A glutamate on a β-strand of transcription elongation factor 1 homolog, from Apocrita, lay at the center of the site studied here, where both chains of an antibody Fv met it. Every structure and binding effect described below was predicted by computation, not measured.

Target sequence: MGRRKSKRKPPIKRKAIQPLDTQFNCPFCNHEKSCDVKMDKSRNTAKITCRVCLEDFQTTVNLLSEPLDVYNDWIDACENAN

Starting Fv: VH: QVQLVQSGAEVKKPGSSVKVSCKASGYTSTSSSLHWVRQAPGQGLEWIGVINSDIDQTAYNQKFKGRATITADKSTSTAYMELSSLRSEDTAVYYCARKSDSYYTAVPIFAVWGQGTLVTVSS VL: QIQLTQSPSSLSASVGDRVTITCSASSSVSDVYWYQQKPGKAPKAWIYKTSNLESGVPSRFSGSGSGTDYTLTISSLQPEDFATYYCQQRLYYPDTFGGGTKVEIK

Folding the sequences together gives this model.
């Protein structure tokens, strides 16, 4: 079941090695690190899916795209640029 | 534009099961999530559960835990909702619903609904 | 789970009236979604993320609110606005809907 978490700044880490984030917070149910990106660069598509609420988002990608770019596309679409 | 076409109305006896189908027709959908919602006569909307057919995961409203089973067949673009141990209070119109199939589908409002399937449970 | 209480459950108003429908959540939610449903039809998406009108929704409709309290307002009621309106939250699992507000035209 989803649990709302308050929006917060990233943890502060000094001199730590931070791996590139490949799991993201869900913009729909706000569950922490519940979203995974699946990229198909040969078809120029990617899909990000929340494991908790099971919603997803598909966007176009190119050979230089990274999982974070897909997440940012979803966040931008959720913000509804109006 | 994707349309959701549901199976026809059913009349069932208490204690039996019903399986409602929901077929996506039209253009190929980019969204993999499909929700089931019901509405008893003269009553409001009640969420039953969701399937994401891309990752083969389901989630259910706890009210229906153990009675509802949501499945999908990607080869036919058809989802199913089965409700077992039917009671008279399960009499309702059952809907499948999902967010829009455009690249503007980031917002989780249910923009696409099936026509509804009336399930009547009576002796 | 989050309970959404809509008020009133029904109302009757004249063409041109201002109508306000409330949706109160049992705990704070970030947004609600509104649907319009006419008899014998599936619900239609109406307002997303509290205040954004779906395509084709007349500008006399507006949504507002935050936390636990949300509203749908019709600034000047028209005959085609006869319907039942439902709010929905999707922040906390499971998804829940309000009980609906039936709007009747006198």
């Amino acid at each position: 079941m989803g649990r709302r978490k308050s929006k917060r700044k990233p943890p502060i880490k000094r001199k730590a090695i931070q791996p590139l984030d490949t799991q993201f917070n869900c913009p729909f149910c706000n569950h922490e690190k519940s979203c995974d990106v699946k990229m198909d660069k040969s078809r120029n598509t990617a899909k990000i899916t929340c494991r908790v609420c099971l919603e997803d988002f598909q966007t176009t990608v190119n050979l230089l795209s990274e999982p974070l770019d897909v997440y940012n596309d979803w966040i931008d679409a959720c913000e509804n640029a109006n | 534009q994707v349309q959701l076409v549901q199976s026809g109305a059913e009349v069932k006896k208490p204690g039996s099961s019903v399986k409602v189908s929901c077929k996506a027709s039209g253009y190929t959908s980019t969204s993999s999530s499909l929700h089931w919602v019901r509405q008893a006569p003269g009553q409001g909307l009640e969420w039953i559960g969701v399937i994401n057919s891309d990752i083969d995961q389901t989630a259910y409203n706890q009210k229906f835990k153990g009675r509802a089973t949501i499945t999908a067949d990607k080869s036919t673009s058809t989802a199913y909702m089965e409700l077992s141990s039917l009671r008279s209070e399960d009499t309702a119109v059952y809907y499948c619903a999902r967010k829009s199939d455009s690249y503007y589908t980031a917002v989780p409002i249910f923009a696409v609904w099936g026509q509804g399937t009336l399930v009547t449970v009576s002796s | 789970q989050i309970q959404l209480t809509q008020s009133p459950s029904s109302l009757s108003a004249s063409v041109g009236d201002r109508v306000t429908i409330t949706c109160s959540a049992s705990s704070s939610v970030s947004d609600v979604y509104w649907y319009q449903q006419k008899p014998g039809k599936a619900p239609k998406a109406w307002i997303y993320k509290t205040s954004n009108l779906e395509s084709g929704v007349p500008s006399r409709f507006s949504g507002s609110g935050s936390g636990t309290d949300y509203t749908l307002t019709i600034s000047s009621l028209q005959p085609e606005d006869f319907a039942t309106y439902y709010c929905q939250q999707r922040l906390y699992y499971p998804d829940t809907f309000g009980g609906g507000t039936k709007v009747e035209i006198k």

Residues are numbered sequentially along each chain. In the starting model, that glutamate, target Glu55, accepted hydrogen bonds from heavy Ser33 and His35 and formed a salt bridge with light Arg90. On either side, target Leu54 rested against CDR-H2 and target Asp56 paired with heavy Lys99. Each design was made from, and compared with, the best one so far, called the reference.

## Design 1: heavy S31Y/S32V

Heavy S31Y/S32V, in CDR-H1, was disfavored by the calculation, and the starting Fv remained the reference. Heavy Ser31 had hydrogen-bonded to target Asp56, while heavy Ser32 had bonded to target Lys47 and, through backbone, to Asp56. The variant could not be placed reliably. Losing small hydroxyl side chains beside these charges was a plausible cause, although neither swap was tested alone.

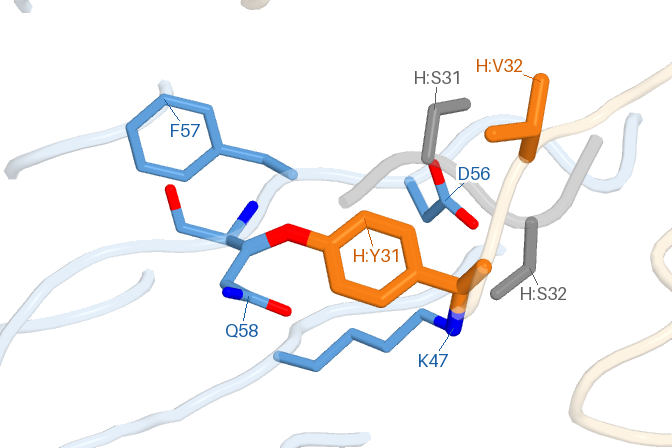
Heavy S31Y/S32V near target Lys47 and Asp56, with old side chains in gray, new ones in orange and target residues in blue. Throughout, dashed lines are the polar contacts of just the one model drawn; the text goes by what most predictions agree on, which may be fewer bonds.

## Design 2: heavy S33R/P108M

Heavy S33R/P108M was expected to hurt badly and was dropped. In the reference, heavy Ser33 of CDR-H1 hydrogen-bonded to target Glu55, and heavy Pro108 of CDR-H3 lay against target Phe28. No dependable complex emerged. Despite its complementary charge, arginine may have been too large for the serine's space, and methionine may have loosened the loop.

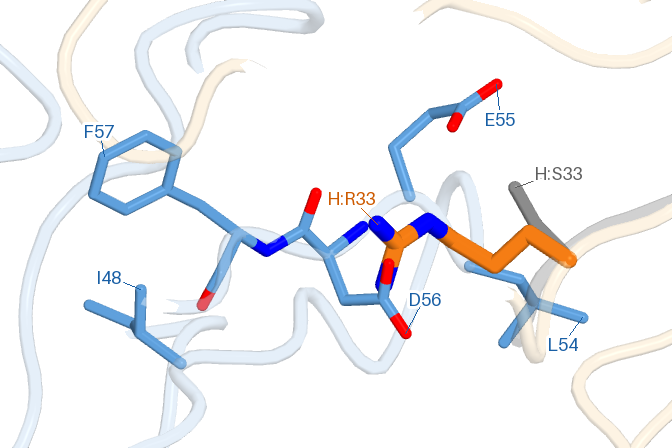
Heavy S33R, overlaid on the reference pose, near target Leu54, Glu55 and Asp56.

## Design 3: heavy N52D/I55T

The calculation strongly disfavored heavy N52D/I55T in CDR-H2. Heavy Asn52 had rested on target Leu54 and hydrogen-bonded to its backbone and to target Asp56, while heavy Ile55 had covered target Thr49. The variant's binding mode was uncertain. Aspartate would replace a hydrogen-bond donor with a negative charge beside target Asp56, and threonine would offer less nonpolar surface; either could have contributed.

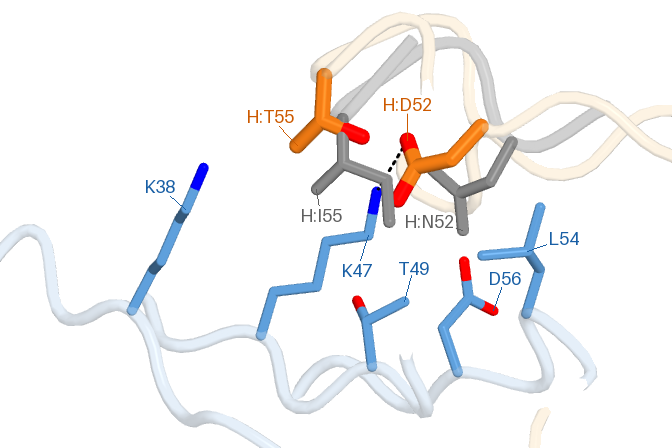
Heavy N52D/I55T with target Thr49, Leu54 and Asp56.

## Design 4: heavy V50E

On its own, heavy V50E was expected to hurt greatly. This CDR-H2 valine had made a hydrophobic contact with target Leu54, and with glutamate there the Fv found no convincing placement. The likely cost was burying a charge against a leucine, which cannot compensate for the water that a carboxylate gives up.

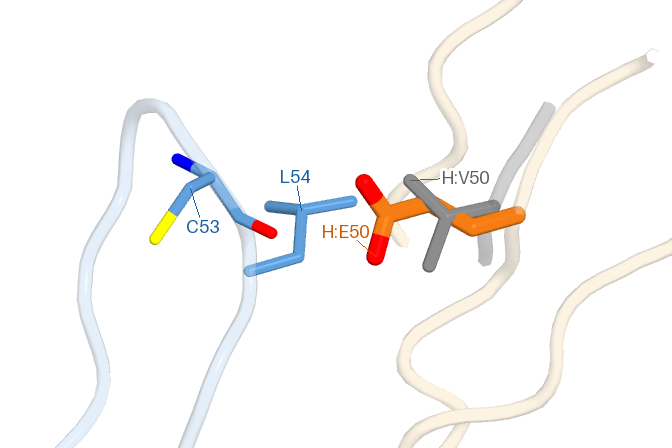
Heavy V50E beside target Cys53 and Leu54.

## Design 5: heavy T30K, light V29E

Combining heavy T30K with light V29E left the prediction essentially unchanged, and neither was kept. In CDR-H1, heavy Lys30 preserved the backbone hydrogen bond to target Lys47 but gave up threonine's contact with target Gln58. Light position 29, in CDR-L1, had no lasting target contact in either form. Elsewhere, heavy Lys99 gained contact with target Glu55 and heavy Ala106 lost target Ala77, small shifts that may have balanced out.

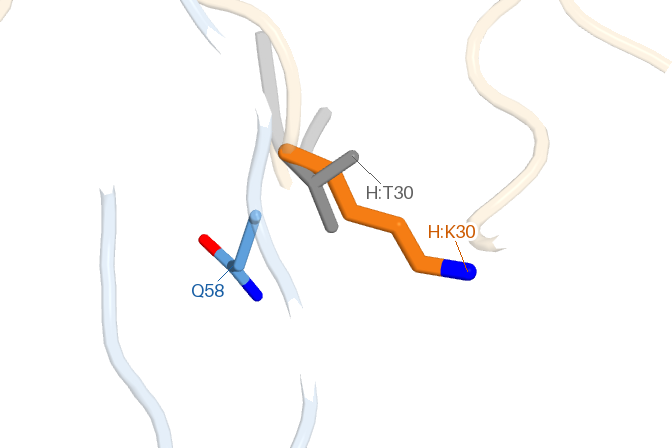
Heavy T30K next to target Gln58.

## Design 6: heavy P108R, light L91Y

Heavy P108R with light L91Y was neither favored nor disfavored, so the reference stood. Heavy Arg108 retained the contact with target Phe28 and added a salt bridge to target Glu55, but heavy Ser33 and His35 lost their hydrogen bonds to that glutamate. The arginine seemed merely to displace existing partners. In CDR-L3, light Leu91 had leaned on target Cys29, whereas tyrosine only grazed that loop.

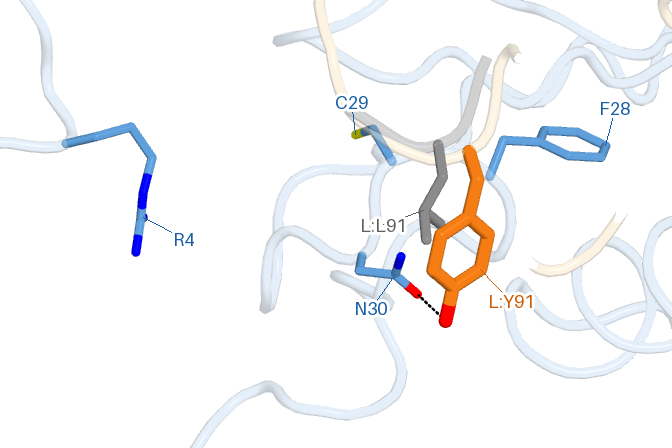
Light L91Y near target Phe28, Cys29 and Asn30.

## Design 7: heavy D54E/F110V

Heavy D54E/F110V was disfavored by a wide margin. Heavy Asp54 in CDR-H2 had only brushed target Lys47, and heavy Phe110 in CDR-H3 had made no persistent contact. Those contacts did not explain the result, and the variant gave no trustworthy complex. Removing a large aromatic ring may have disturbed the support of CDR-H3.

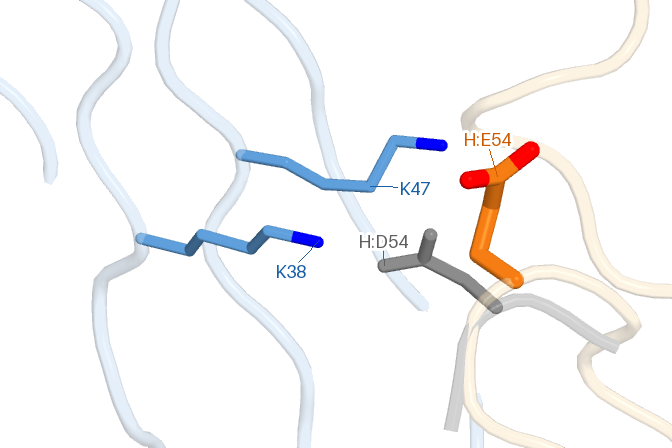
Heavy D54E, superimposed on the reference pose, with target Lys38 and Lys47.

## Design 8: heavy N52L, light K49L

Pairing heavy N52L with light K49L was expected to hurt severely. The position of the Fv became uncertain. Leucine could not reproduce the hydrogen bonds from heavy Asn52 to target Leu54 and Asp56, while light Lys49 in CDR-L2 had scarcely reached target Cys78. Together with design 3, this suggested a need for the asparagine amide, although both designs carried a second swap.

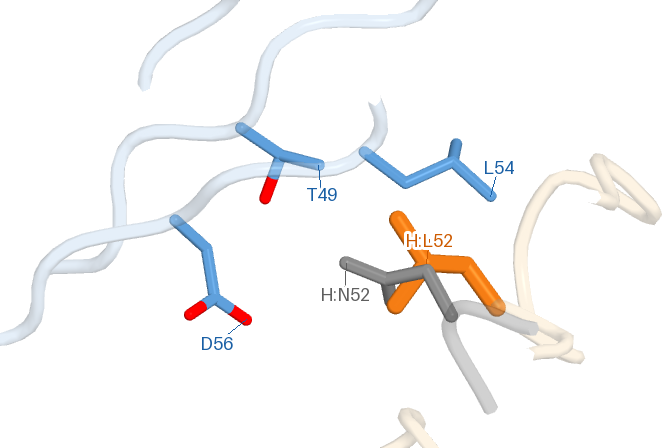
Heavy N52L among target Thr49, Leu54 and Asp56.

## Design 9: light D95L

Light D95L, in CDR-L3, was favored by the calculation and became the reference. Neither aspartate nor leucine engaged the target steadily, but heavy Val107 gained a contact with target Cys78. The benefit therefore appeared indirect: replacing a charge with a nonpolar side chain may have helped to seat CDR-H3.

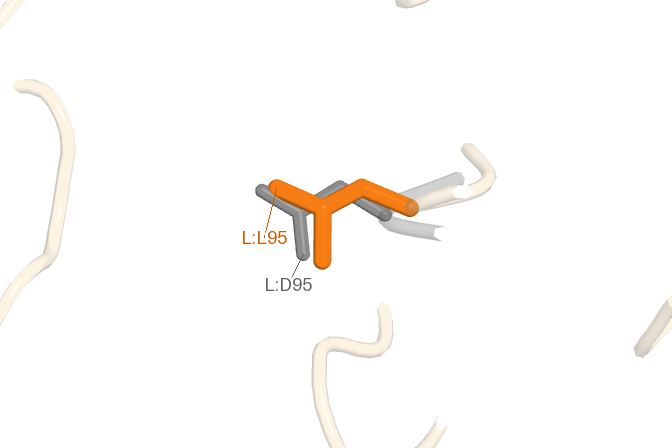
Light D95L, with no target residue close enough to be drawn.

## Design 10: heavy A106P/V107I

Heavy A106P/V107I was expected to help, and both CDR-H3 swaps were carried forward. Heavy Pro106 kept alanine's contacts with target Phe57, Ala77 and Cys78, along with the backbone hydrogen bond to target Trp74. Heavy Ile107 reached target Phe28 as well as Cys78, and light Asn52 met target Asn82. Proline may have stiffened the loop while isoleucine filled more of this hydrophobic patch, but their contributions were not separated.

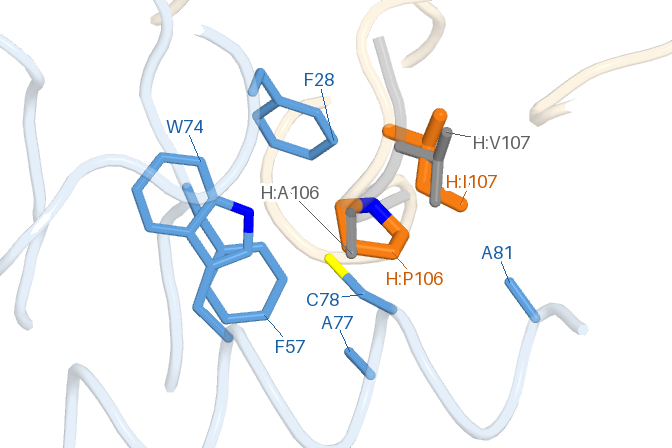
Heavy A106P/V107I with target Phe28, Phe57, Trp74, Ala77 and Cys78.

## Design 11: heavy T105L

The calculation disfavored heavy T105L, and threonine was retained. This CDR-H3 residue had skimmed target Phe57, whereas leucine settled against target Ala81 on the helix. Neighboring heavy Pro106 now pressed on target Trp74 but lost its backbone hydrogen bond to it. The added nonpolar contact apparently did not repay that loss.

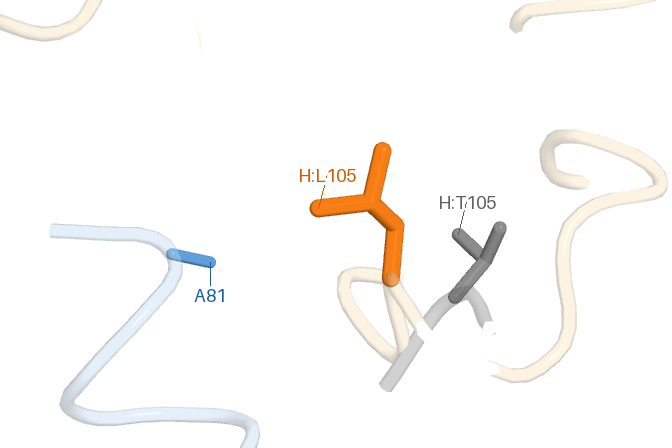
Heavy T105L beside target Ala81.

## Design 12: heavy Y104R

Heavy Y104R, also in CDR-H3, was expected to help and joined the reference. Tyrosine had formed no stable target contact. Arginine lay along target Phe57 and Thr59, hydrogen-bonded to Thr59 and made a salt bridge with target Asp73. Its long aliphatic stem and charged tip seemed well suited to a strand surface with an acidic helix residue just beyond it.

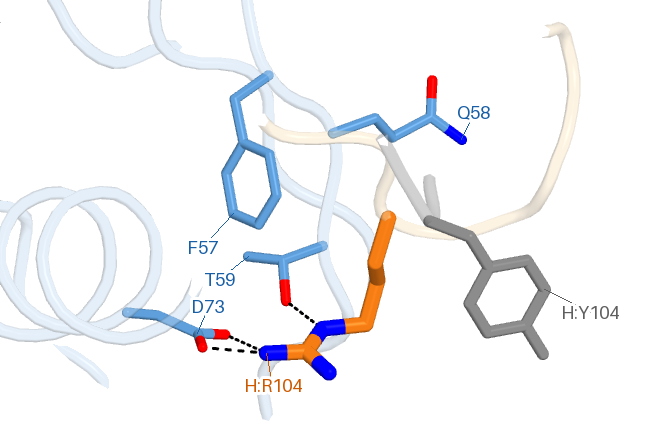
Heavy Y104R with target Phe57, Thr59 and Asp73.

## Design 13: heavy D54N/I107V

Heavy D54N/I107V was strongly disfavored and was discarded. Heavy Asp54 had been at the fringe of target Lys38 and Lys47, and heavy Ile107 had contacted target Phe28 and Cys78. The variant could not be positioned with confidence. Because earlier references had accommodated valine, lost attraction to the lysines was a reasonable suspect, but reduced packing could also have mattered.

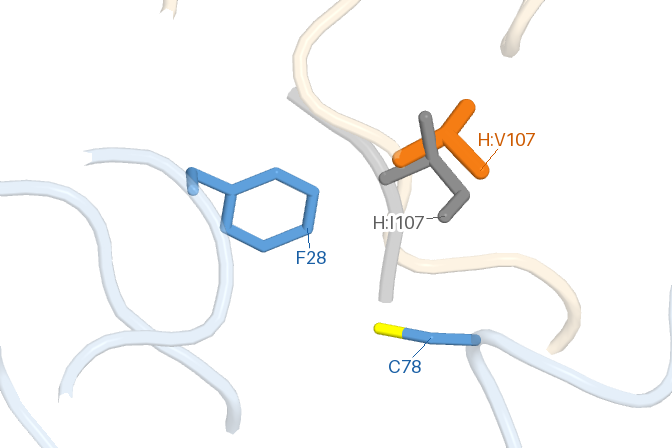
Heavy I107V, overlaid on the reference pose, near target Phe28 and Cys78.

## Design 14: light R90F

The single CDR-L3 swap light R90F was expected to hurt substantially. Phenylalanine touched target Phe28 and Glu55 but could not keep arginine's salt bridge to the glutamate, which paired with heavy Lys99 instead. Farther away, heavy Tyr103 lost its hydrogen bond to target Thr60, and heavy Arg104 lost its polar links to target Thr59 and Asp73. Light Arg90 thus appeared both to balance a charge and to keep the wider interface aligned.

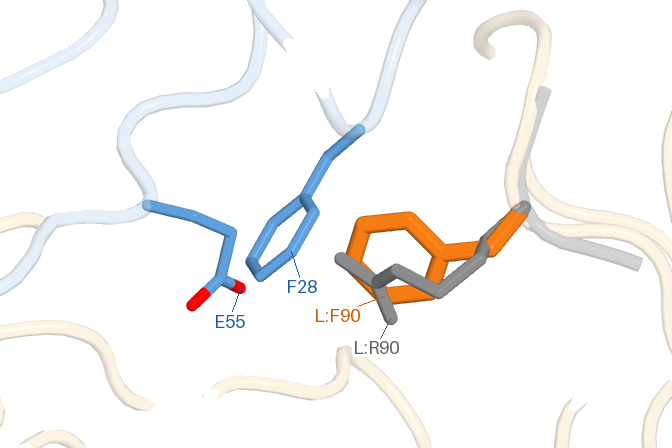
Light R90F beside target Phe28 and Glu55.

## Design 15: heavy R104Y/P108E

The calculation sharply disfavored heavy R104Y/P108E. No reliable arrangement was found for this variant. Reverting heavy Arg104 removed the partner of target Asp73, while replacing heavy Pro108 put an acid where proline had met target Phe28 and Glu55. Repulsion from that glutamate may have compounded the loss, consistent with the tolerance of arginine at heavy position 108 in design 6.

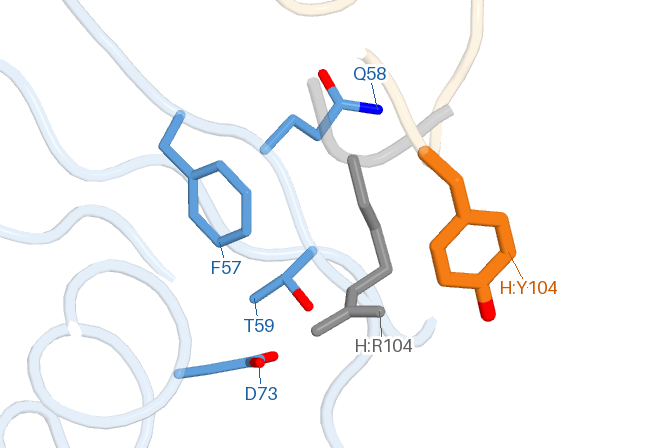
Heavy R104Y, superimposed on the reference pose, with target Phe57, Thr59 and Asp73.

## Design 16: heavy Q57K/R104Y

Heavy Q57K/R104Y was expected to hurt and was not adopted. In CDR-H2, heavy Lys57 rested on target Leu54 as glutamine had. Heavy Tyr104 gave up arginine's contacts with target Phe57, Thr59 and Asp73, and hydrogen-bonded to target Thr60 in place of heavy Tyr103. Light Leu91 gained contact with target Asn30. Given design 12, the reversion was the likelier cause of the decline.

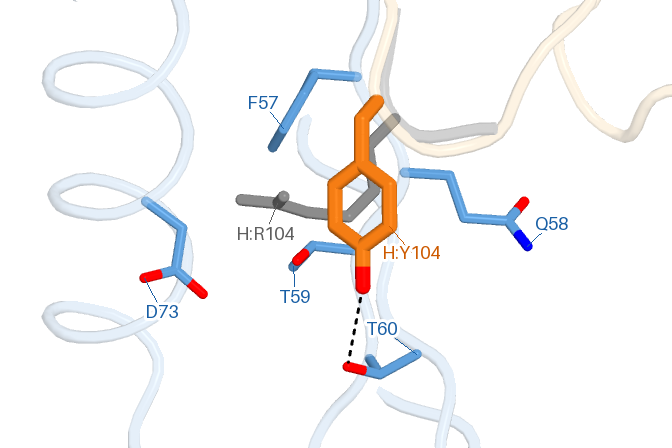
Heavy R104Y near target Phe57, Thr59, Thr60 and Asp73.

## Design 17: heavy S32T, light Y48F

Heavy S32T with light Y48F was favored by the calculation and became the reference. Heavy Thr32 maintained the CDR-H1 hydrogen bond to target Asp56, and light Phe48, a framework residue, stayed against target Ala81. The only new contact was between light Leu91 and target Asn30. Since that had also appeared in design 16, the contacts did not clearly account for the gain, and neither swap could be credited alone.

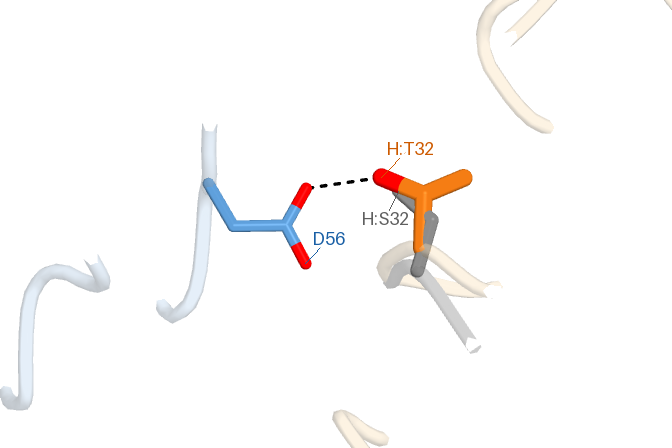
Heavy S32T next to target Asp56.

## Design 18: heavy S102E, light N52S

Heavy S102E with light N52S made no appreciable difference to the prediction, and the reference was kept. In CDR-H3, heavy Glu102 lost serine's main-chain hydrogen bond with target Gln58. In CDR-L2, light Ser52 still hydrogen-bonded to target Asn82 but no longer nestled against it. The lost contacts seemed dispensable in this setting.

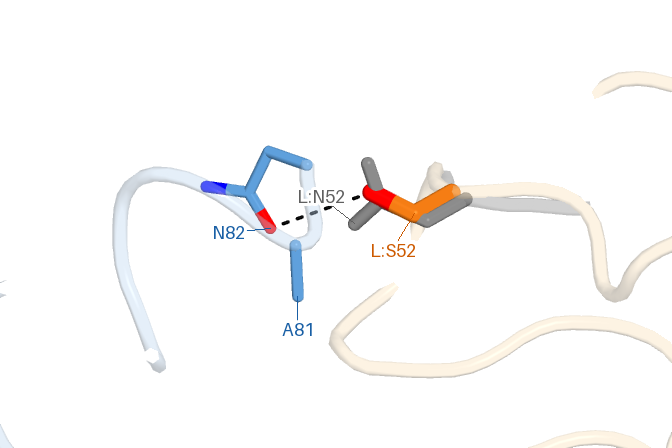
Light N52S with target Ala81 and Asn82.

## The resulting Fv and its site

Design 17 was the best overall. It carried heavy S32T/Y104R/A106P/V107I and light Y48F/D95L, was strongly favored over the starting Fv, and had a confidently predicted interface.

Final Fv: VH: QVQLVQSGAEVKKPGSSVKVSCKASGYTSTSTSLHWVRQAPGQGLEWIGVINSDIDQTAYNQKFKGRATITADKSTSTAYMELSSLRSEDTAVYYCARKSDSYRTPIPIFAVWGQGTLVTVSS VL: QIQLTQSPSSLSASVGDRVTITCSASSSVSDVYWYQQKPGKAPKAWIFKTSNLESGVPSRFSGSGSGTDYTLTISSLQPEDFATYYCQQRLYYPLTFGGGTKVEIK

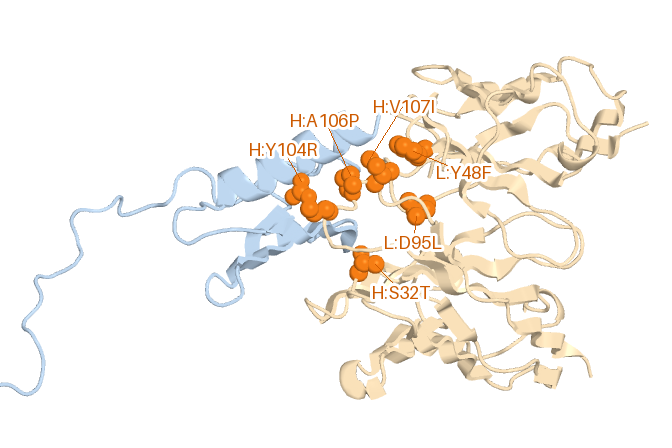
The whole final complex, with the target in pale blue, the Fv in pale orange and side chains that differ from the start as orange spheres.

The predictions favored a binder that matched the target strand from Leu54 to Asp56 residue by residue. Target Leu54 called for nonpolar contact from heavy Val50. Target Glu55 was best served by a positive charge at light Arg90 and compact donors at heavy Ser33 and His35. Target Asp56 was met by a hydroxyl at heavy Thr32, an amide at heavy Asn52 and a positive charge at heavy Lys99. Nearby, heavy Asp54 paired with target Lys47 in the final model. Of these positions, only heavy 50 and light 90 were probed by single swaps.

Toward the helix, the calculation preferred hydrophobic heavy Pro106 and Ile107 over target Phe28, Phe57, Ala77 and Cys78, with apparently indirect help from light Leu95. It also preferred arginine at heavy position 104 along target Thr59, although the salt bridge to target Asp73 was absent from the final model. The changes to avoid, on these predictions, were acids facing target Leu54, Glu55 or Asp56, bulky replacements for the small CDR-H1 hydroxyl residues, and nonpolar contact gained at the expense of an existing salt bridge or hydrogen bond.